Interviewer: What is the starting design, and how does it sit? The target is major sperm protein from Trichinella: MEKNSEEIAVIPKGDIWLNWPCLGDQVTNMQIINTGNRPLAWQLSSNHEERYQFMPSRGSLLGNSSVKVCITVKAFSLEAENLELIDDEIIVQWVEDREQRAKFNPKLFDQAKAKWKSVRVRYNA

The starting nanobody is: QVQLVESGGSLVQPGGSLRLSCAASGRTFRIKAMGWFRQAPGKEREFVAAILWDFGLTNYADSAKGRFTLSRDNTKNTVYLQMNSLKPDDTAVYYCAASYGFDSPLTESEVDYWGQGTQVTVSS

Co-folded model of the target and the binder:
């Protein structure tokens, strides 16, 4: 019996915090957890793809399994050093793999109603 | 402060179509999602559809799937709800909603700004 509608959990809960100024590459981690019993296909994106890289950026998660994602942010600057201009988001999308294949199938995102979680990236001054 | 202005609500016959629009104005920089809720007389306000702005991702309530299409105009901070195959059960006040961000599906507690509503009436 499914207990709730949330199949994907993300760690950390809430925002991802990095350090300001970002004068060189910074690296952090995010964990994506499939809390349900069915295989899921997942993928990551950002509204600032020019500076965020993910390894891995997509894949499959069997029921009750997880993956650790390495997030690299490239050095960047802001006009007038105004941190209020930060609007960075990372989106975790997922869709059920009804054929129960453990291997990533990108076509699932073309046909299905993907769900998502939004994760903000914030910077400590 | 953000203001949301809905338009397009009207009286329409069953099986007809309507297109609702909602324009956001003001300090819209932090708005990350926009969408629609509706409230029929005597009922709780319910989710209809929402779009995650920067990514173009949409989510629909079961009652809207296959009949309603949500789209955006990036240049105008405007969302559109194309409603087809309308039924009397779709009669409601439709409210535009905007949020600083949300997981799917959008809940009322995640909505940061509401429009004033536009009436849709589906009647023979």
């Amino acid at each position: 019996m499914e207990k709730n509608s949330e199949e994907i959990a993300v760690i950390p809960k809430g925002d991802i915090w990095l350090n300001w100024p970002c004068l060189g590459d910074q690296v952090t981690n995010m964990q994506i957890i499939n809390t349900g019993n069915r295989p899921l296909a997942w993928q990551l994106s950002s509204n600032h793809e020019e500076r965020y890289q993910f390894m891995p950026s997509r894949g499959s998660l069997l029921g009750n399994s997880s993956v650790k994602v390495c997030i690299t942010v490239k050095a960047f600057s802001l006009e007038a050093e105004n941190l209020e201009l930060i609007d960075d988001e990372i989106i975790v999308q997922w869709v059920e793999d009804r054929e129960q294949r453990a291997k990533f199938n990108p076509k699932l995102f073309d046909q299905a109603k993907a769900k998502w979680k939004s994760v903000r990236v914030r910077y400590n001054a | 402060q953000v203001q949301l202005v809905e338009s397009g609500g009207s009286l329409v016959q069953p099986g007809g179509s309507l297109r609702l629009s909602c324009a956001a104005s003001g300090r819209t920089f932090r708005i990350k999602a926009m969408g629609w809720f509706r409230q029929a007389p005597g009922k709780e306000r319910e989710f209809v559809a929402a779009i995650l702005w920067d990514f173009g991702l949409t989510n629909y309530a079961d009652s809207a799937k296959g009949r309603f299409t949500l789209s955006r105009d990036n240049t105008k901070n405007t969302v559109y709800l194309q409603m087809n195959s309308l039924k009397p059960d779709d009669t409601a006040v439709y409210y535009c909603a905007a949020s600083y961000g949300f997981d799917s599906p959008l809940t009322e507690s995640e909505v940061d700004y509401w429009g004033q509503g536009t009436q849709v009436t589906v009647s023979s």

Designer: The structures and outcomes here are computed predictions, judged at the interface rather than measured. Numbering is sequential along each chain, not an antibody scheme.

The binder's CDR2 lies across the target's strands, with Leu52, Phe55 and Leu57 covering a patch that includes target Ile91 and Trp116. CDR3 runs alongside target Trp116 to Ser118. From CDR1, Lys32 forms a salt bridge with target Asp87, and Arg30 hydrogen-bonds to the backbone of target Glu84.

Interviewer: What happens with R30P in CDR1 and F55V in CDR2?

Designer: The variant is strongly disfavored by the calculation, with no reliable pose. Proline cannot donate Arg30's hydrogen bond, and valine is much smaller than Phe55, which rests on target Ser45, Ser46, Asn47, Glu89 and Ile91. Either mutation could be responsible.

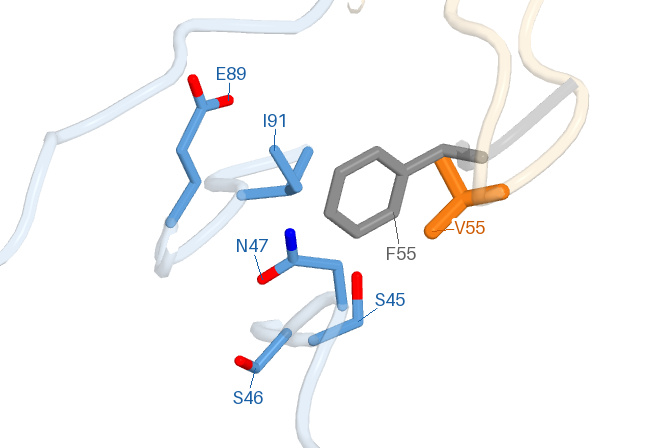
F55V near target Ser45, Asn47, Glu89 and Ile91, with the old side chain gray, the new one orange and target residues blue. Here and below, any dashes link polar atoms that lie close in one sampled model; the discussion ignores those that don't recur across predictions.

Interviewer: And F29V, in CDR1?

Designer: It is predicted to be neutral. Phe29 only grazes target Glu84 and Asp87, and valine makes no lasting contact, so there seems little to lose. The baseline stays.

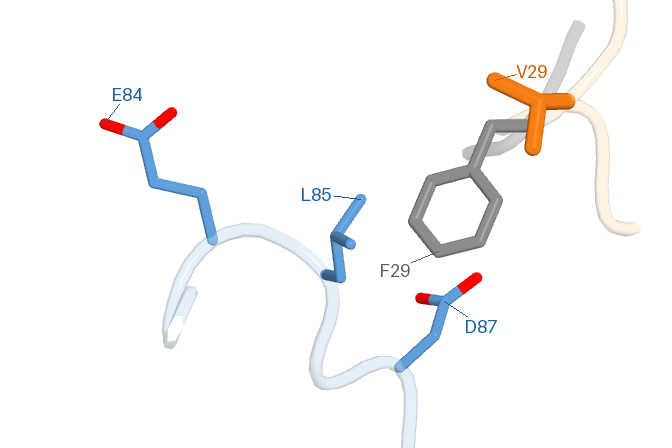
F29V beside target Glu84, Leu85 and Asp87.

Interviewer: What about W53L, in CDR2?

Designer: That variant is a better predicted binder and becomes the baseline. Neither side chain holds a contact with the target, but the backbones of binder Asp103 and Pro105 gain hydrogen bonds to target Lys3. The effect is presumably indirect, and the contacts don't reveal how it reaches CDR3.

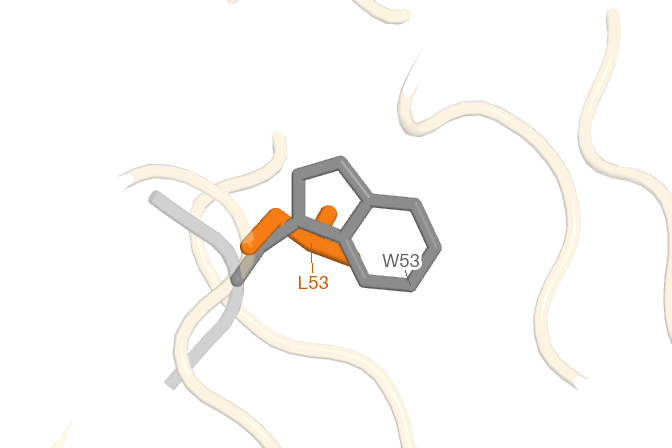
W53L, with no target residue close enough to draw.

Interviewer: How does D54S do next door?

Designer: It comes out behind in the prediction. Asp54 packs against target Asn47 and hydrogen-bonds to it, whereas serine hardly reaches it. Removing a negative charge near target Asp87 and Glu89 might seem helpful, but the Asn47 contact apparently matters more.

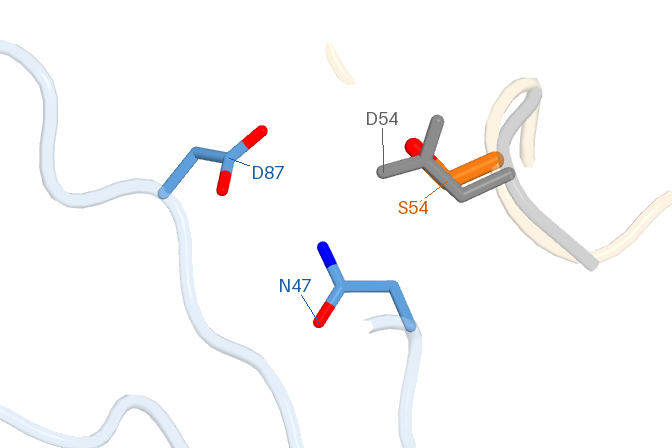
D54S with target Asn47 and Asp87.

Interviewer: Take D103E with P105Q, both in CDR3.

Designer: The calculation disfavors the pair. Asp103 has a salt bridge to target Lys117 and a hydrogen bond to the backbone of target Ser118. Glutamate keeps the charge but merely packs on Lys117, perhaps because it is too long. Gln105 just brushes target Met1, both bonds to target Lys3 disappear, and the loop loosens at target Trp116. The two mutations' effects can't be separated.

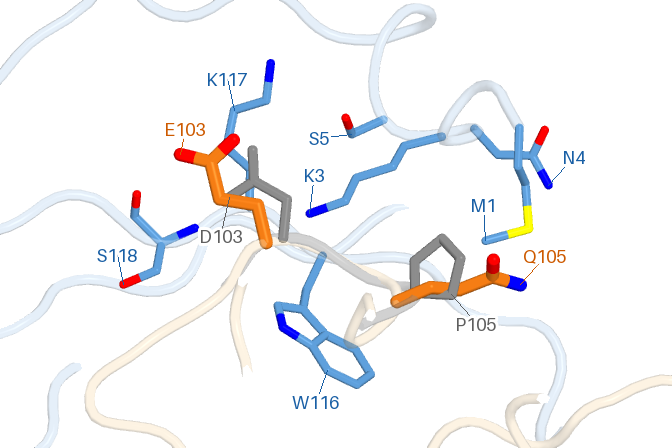
D103E and P105Q near target Met1, Lys3, Lys117 and Ser118.

Interviewer: What does R30K do?

Designer: It is predicted to be tolerated, without gain, so arginine stays. In this baseline, Arg30 sits near the similarly charged target Arg120, while lysine lightly touches target Glu84 and Ile86. Neither appears to contribute much.

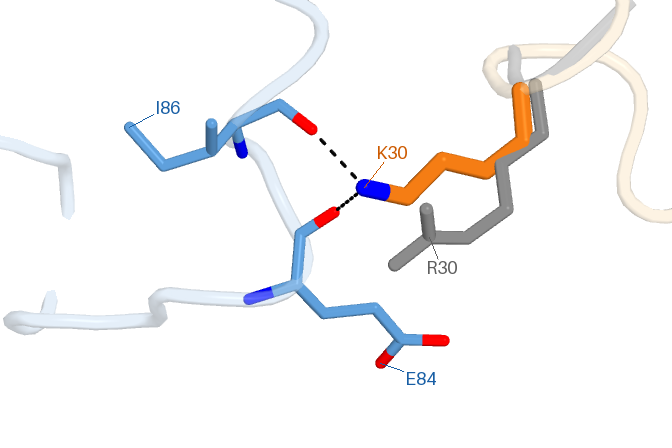
R30K beside target Glu84 and Ile86.

Interviewer: And S104R, in CDR3?

Designer: It is predicted to be highly deleterious. Ser104 makes hydrogen bonds to the backbone of target Trp116, including one from its own backbone. Arginine packs on target Lys115 and Trp116 but loses those bonds, and CDR2 loses some packing too. A long, positive side chain probably fits poorly on this lysine-rich strand.

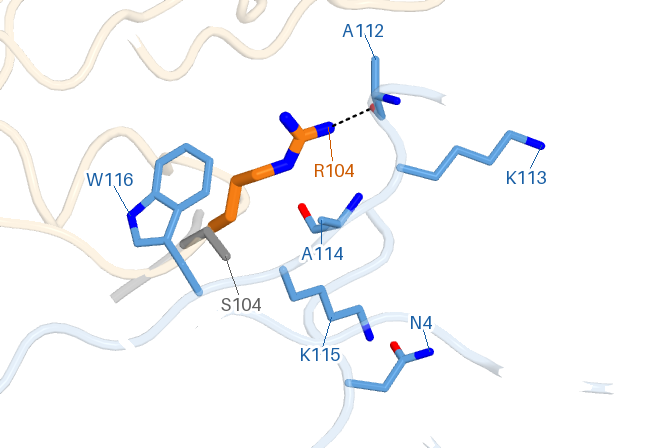
S104R near target Lys113, Lys115 and Trp116.

Interviewer: Suppose F55L is combined with Y100F in CDR3.

Designer: The result is a much poorer predicted binder. Leucine keeps target Ser45 and Ile91 but gives up Ser46, Asn47 and Glu89, and binder Asp54 loses its bond to Asn47. Binder position 100 only skims the target, at Arg120 before and Glu89 after. The lost ring at 55 is the likelier cause, though it isn't isolated.

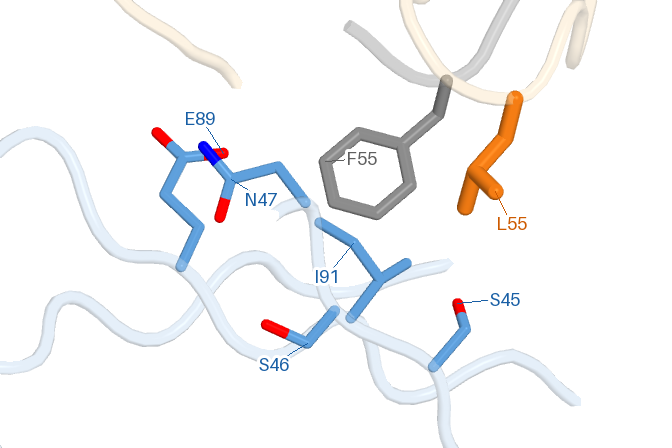
F55L with target Ser45, Ser46, Asn47, Glu89 and Ile91.

Interviewer: What about D103T alone?

Designer: It falls far behind in the prediction. Threonine packs on target Lys3 but loses aspartate's links to Lys117 and Ser118. Binder Lys32, Ser104 and Pro105 also lose hydrogen bonds, suggesting that the short carboxylate helps anchor more than its own position.

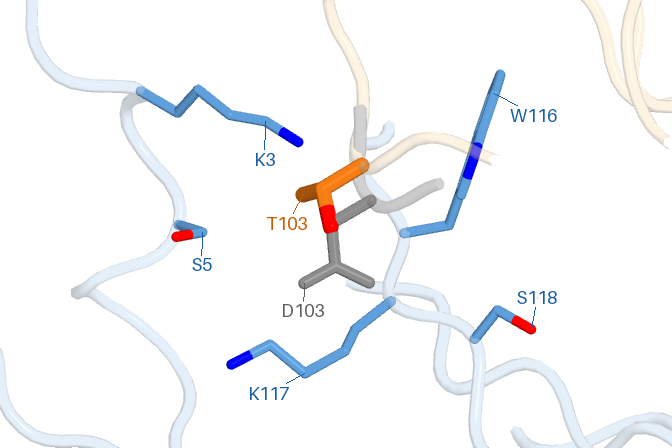
D103T near target Lys3, Lys117 and Ser118.

Interviewer: How do F29V and F55L fare together?

Designer: They are predicted to be very damaging, and no convincing pose emerges. F29V alone is neutral on the earlier baseline, so suspicion falls on replacing Phe55, whose flat ring covers the target's surface more broadly than leucine does.

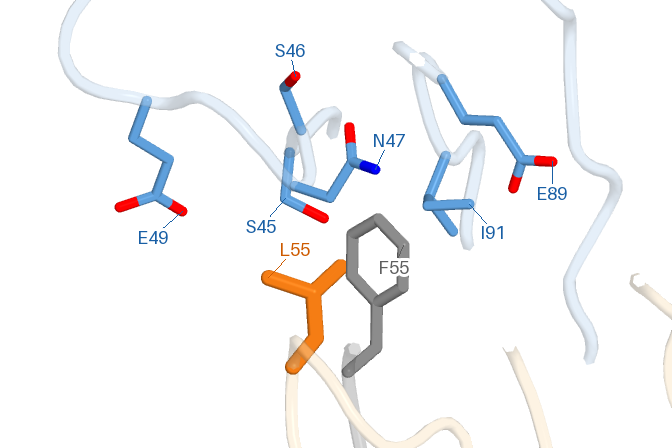
F55L near target Ser45, Asn47, Glu49, Glu89 and Ile91.

Interviewer: And F102L, in CDR3?

Designer: The calculation heavily disfavors it. The backbone hydrogen bond to target Trp116 survives, but leucine packs on target Glu89 and Ser118 instead of the tryptophan. Binder Lys32 also loses its bond to the backbone of target Asp87. Aromatic packing against Trp116 seems to be what leucine cannot replace.

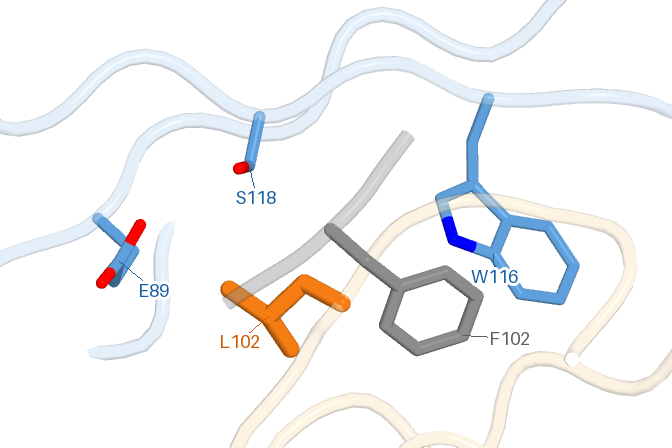
F102L with target Glu89, Trp116 and Ser118.

Interviewer: What of L57Y in CDR2 with D103W?

Designer: This variant is a far poorer predicted binder, and its placement is uncertain. Tyrosine enlarges a side chain lying on target Gln93 and Trp116, while tryptophan puts bulk where aspartate pairs with target Lys117. Given D103T, losing aspartate could suffice, so this says little about tyrosine.

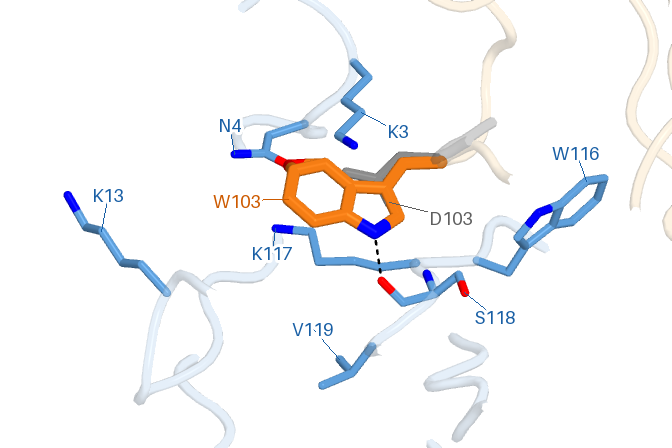
D103W near target Lys3, Trp116, Lys117 and Ser118.

Interviewer: And L52T in CDR2 with D103S?

Designer: They are predicted to be severely deleterious, again without a dependable pose. Threonine offers less hydrophobic surface than Leu52, which packs on target Ile91 and Trp116, and serine has no charge for target Lys117. Both may contribute.

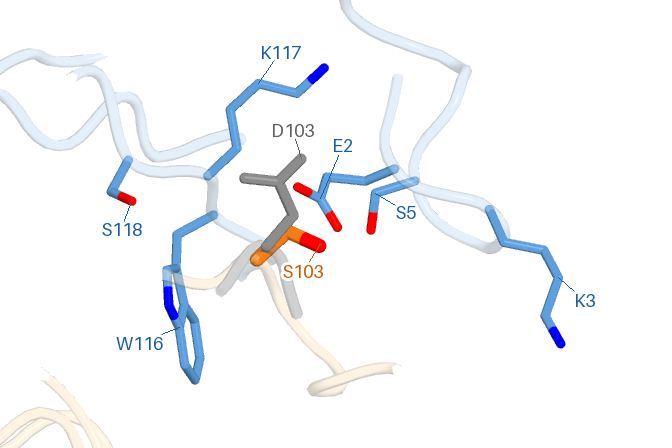
D103S near target Lys3, Lys117 and Ser118.

Interviewer: What happens with A33G in CDR1 and L57Y?

Designer: The pair comes out far ahead in the prediction and becomes the baseline. Tyrosine keeps leucine's packing on target Gln93 and Trp116, adds Ile91, and hydrogen-bonds to Ser45 and Gln93. A ring tipped with a hydroxyl plausibly suits this hydrophobic patch with its polar rim. Binder Arg30 regains its backbone partner at target Glu84, while Lys32 loses its own at Asp87.

Binder position 33 makes no stable contact either way, but glycine could alter the loop, so tyrosine can't take sole credit. Unlike the earlier L57Y variant, this one retains Asp103.

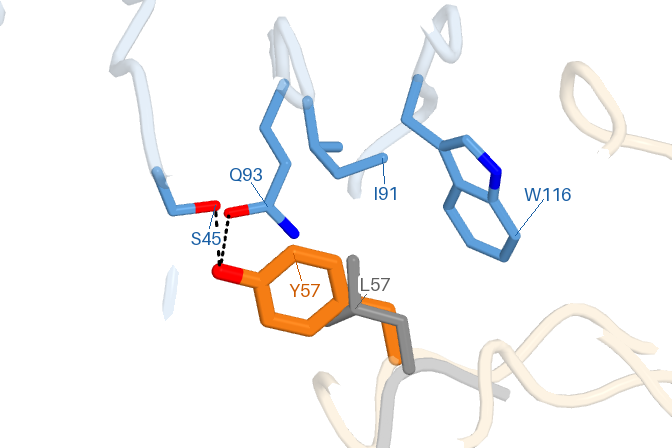
L57Y with target Ser45, Ile91, Gln93 and Trp116.

Interviewer: How about L52Y?

Designer: It is predicted to be strongly damaging. Tyrosine keeps the packing on target Ile91 and Trp116 and adds hydrogen bonds to Glu89 and Ser118, and binder Lys32 recovers its backbone bond. Yet binder Asp54 comes away from target Asn47. The larger ring may displace CDR2 at a cost the new bonds don't repay.

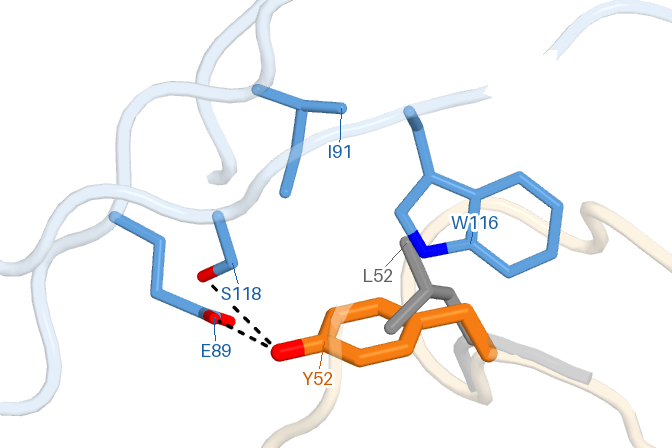
L52Y with target Glu89, Ile91, Trp116 and Ser118.

Interviewer: Which design is best overall?

Designer: The one carrying A33G, W53L and L57Y. It is a far better predicted binder than the start, with a confidently modelled interface.

Its sequence is: QVQLVESGGSLVQPGGSLRLSCAASGRTFRIKGMGWFRQAPGKEREFVAAILLDFGYTNYADSAKGRFTLSRDNTKNTVYLQMNSLKPDDTAVYYCAASYGFDSPLTESEVDYWGQGTQVTVSS

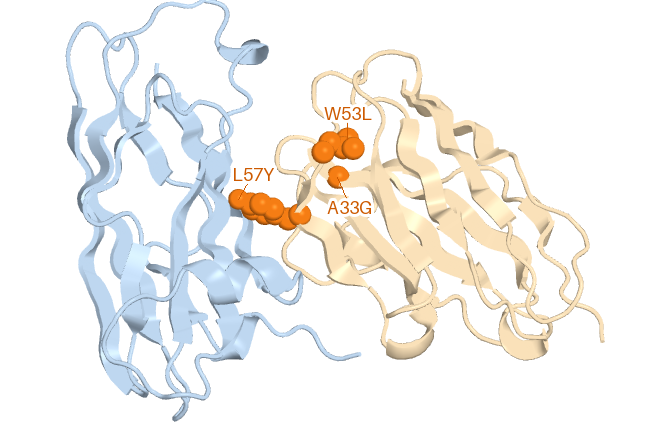
The final complex, with the target pale blue, the binder pale orange and side chains that differ from the start as orange spheres.

Interviewer: So what does this target want from a binder?

Designer: The predictions favor covering target Ile91 and Trp116 with well-fitted hydrophobic side chains: aromatic rings at binder positions 55 and 102, and leucine at 52. They also favor Tyr57 reaching target Ser45 and Gln93, at least alongside Gly33, and leucine over tryptophan at 53.

Around that patch, they favor short polar residues: binder Asp54 for target Asn47, Asp103 for Lys117 and Ser118, and Ser104 for the Trp116 backbone. At the edges of the final model, binder Lys32 pairs with target Asp87, while Pro105, Thr107 and Glu110 meet target Lys3. Binder positions 29 and 30 accept valine and lysine, respectively.

The predictions argue against shrinking the rings at 55 and 102, adding bulk at 52 or 104, and replacing either aspartate, even where the new side chain makes contacts of its own.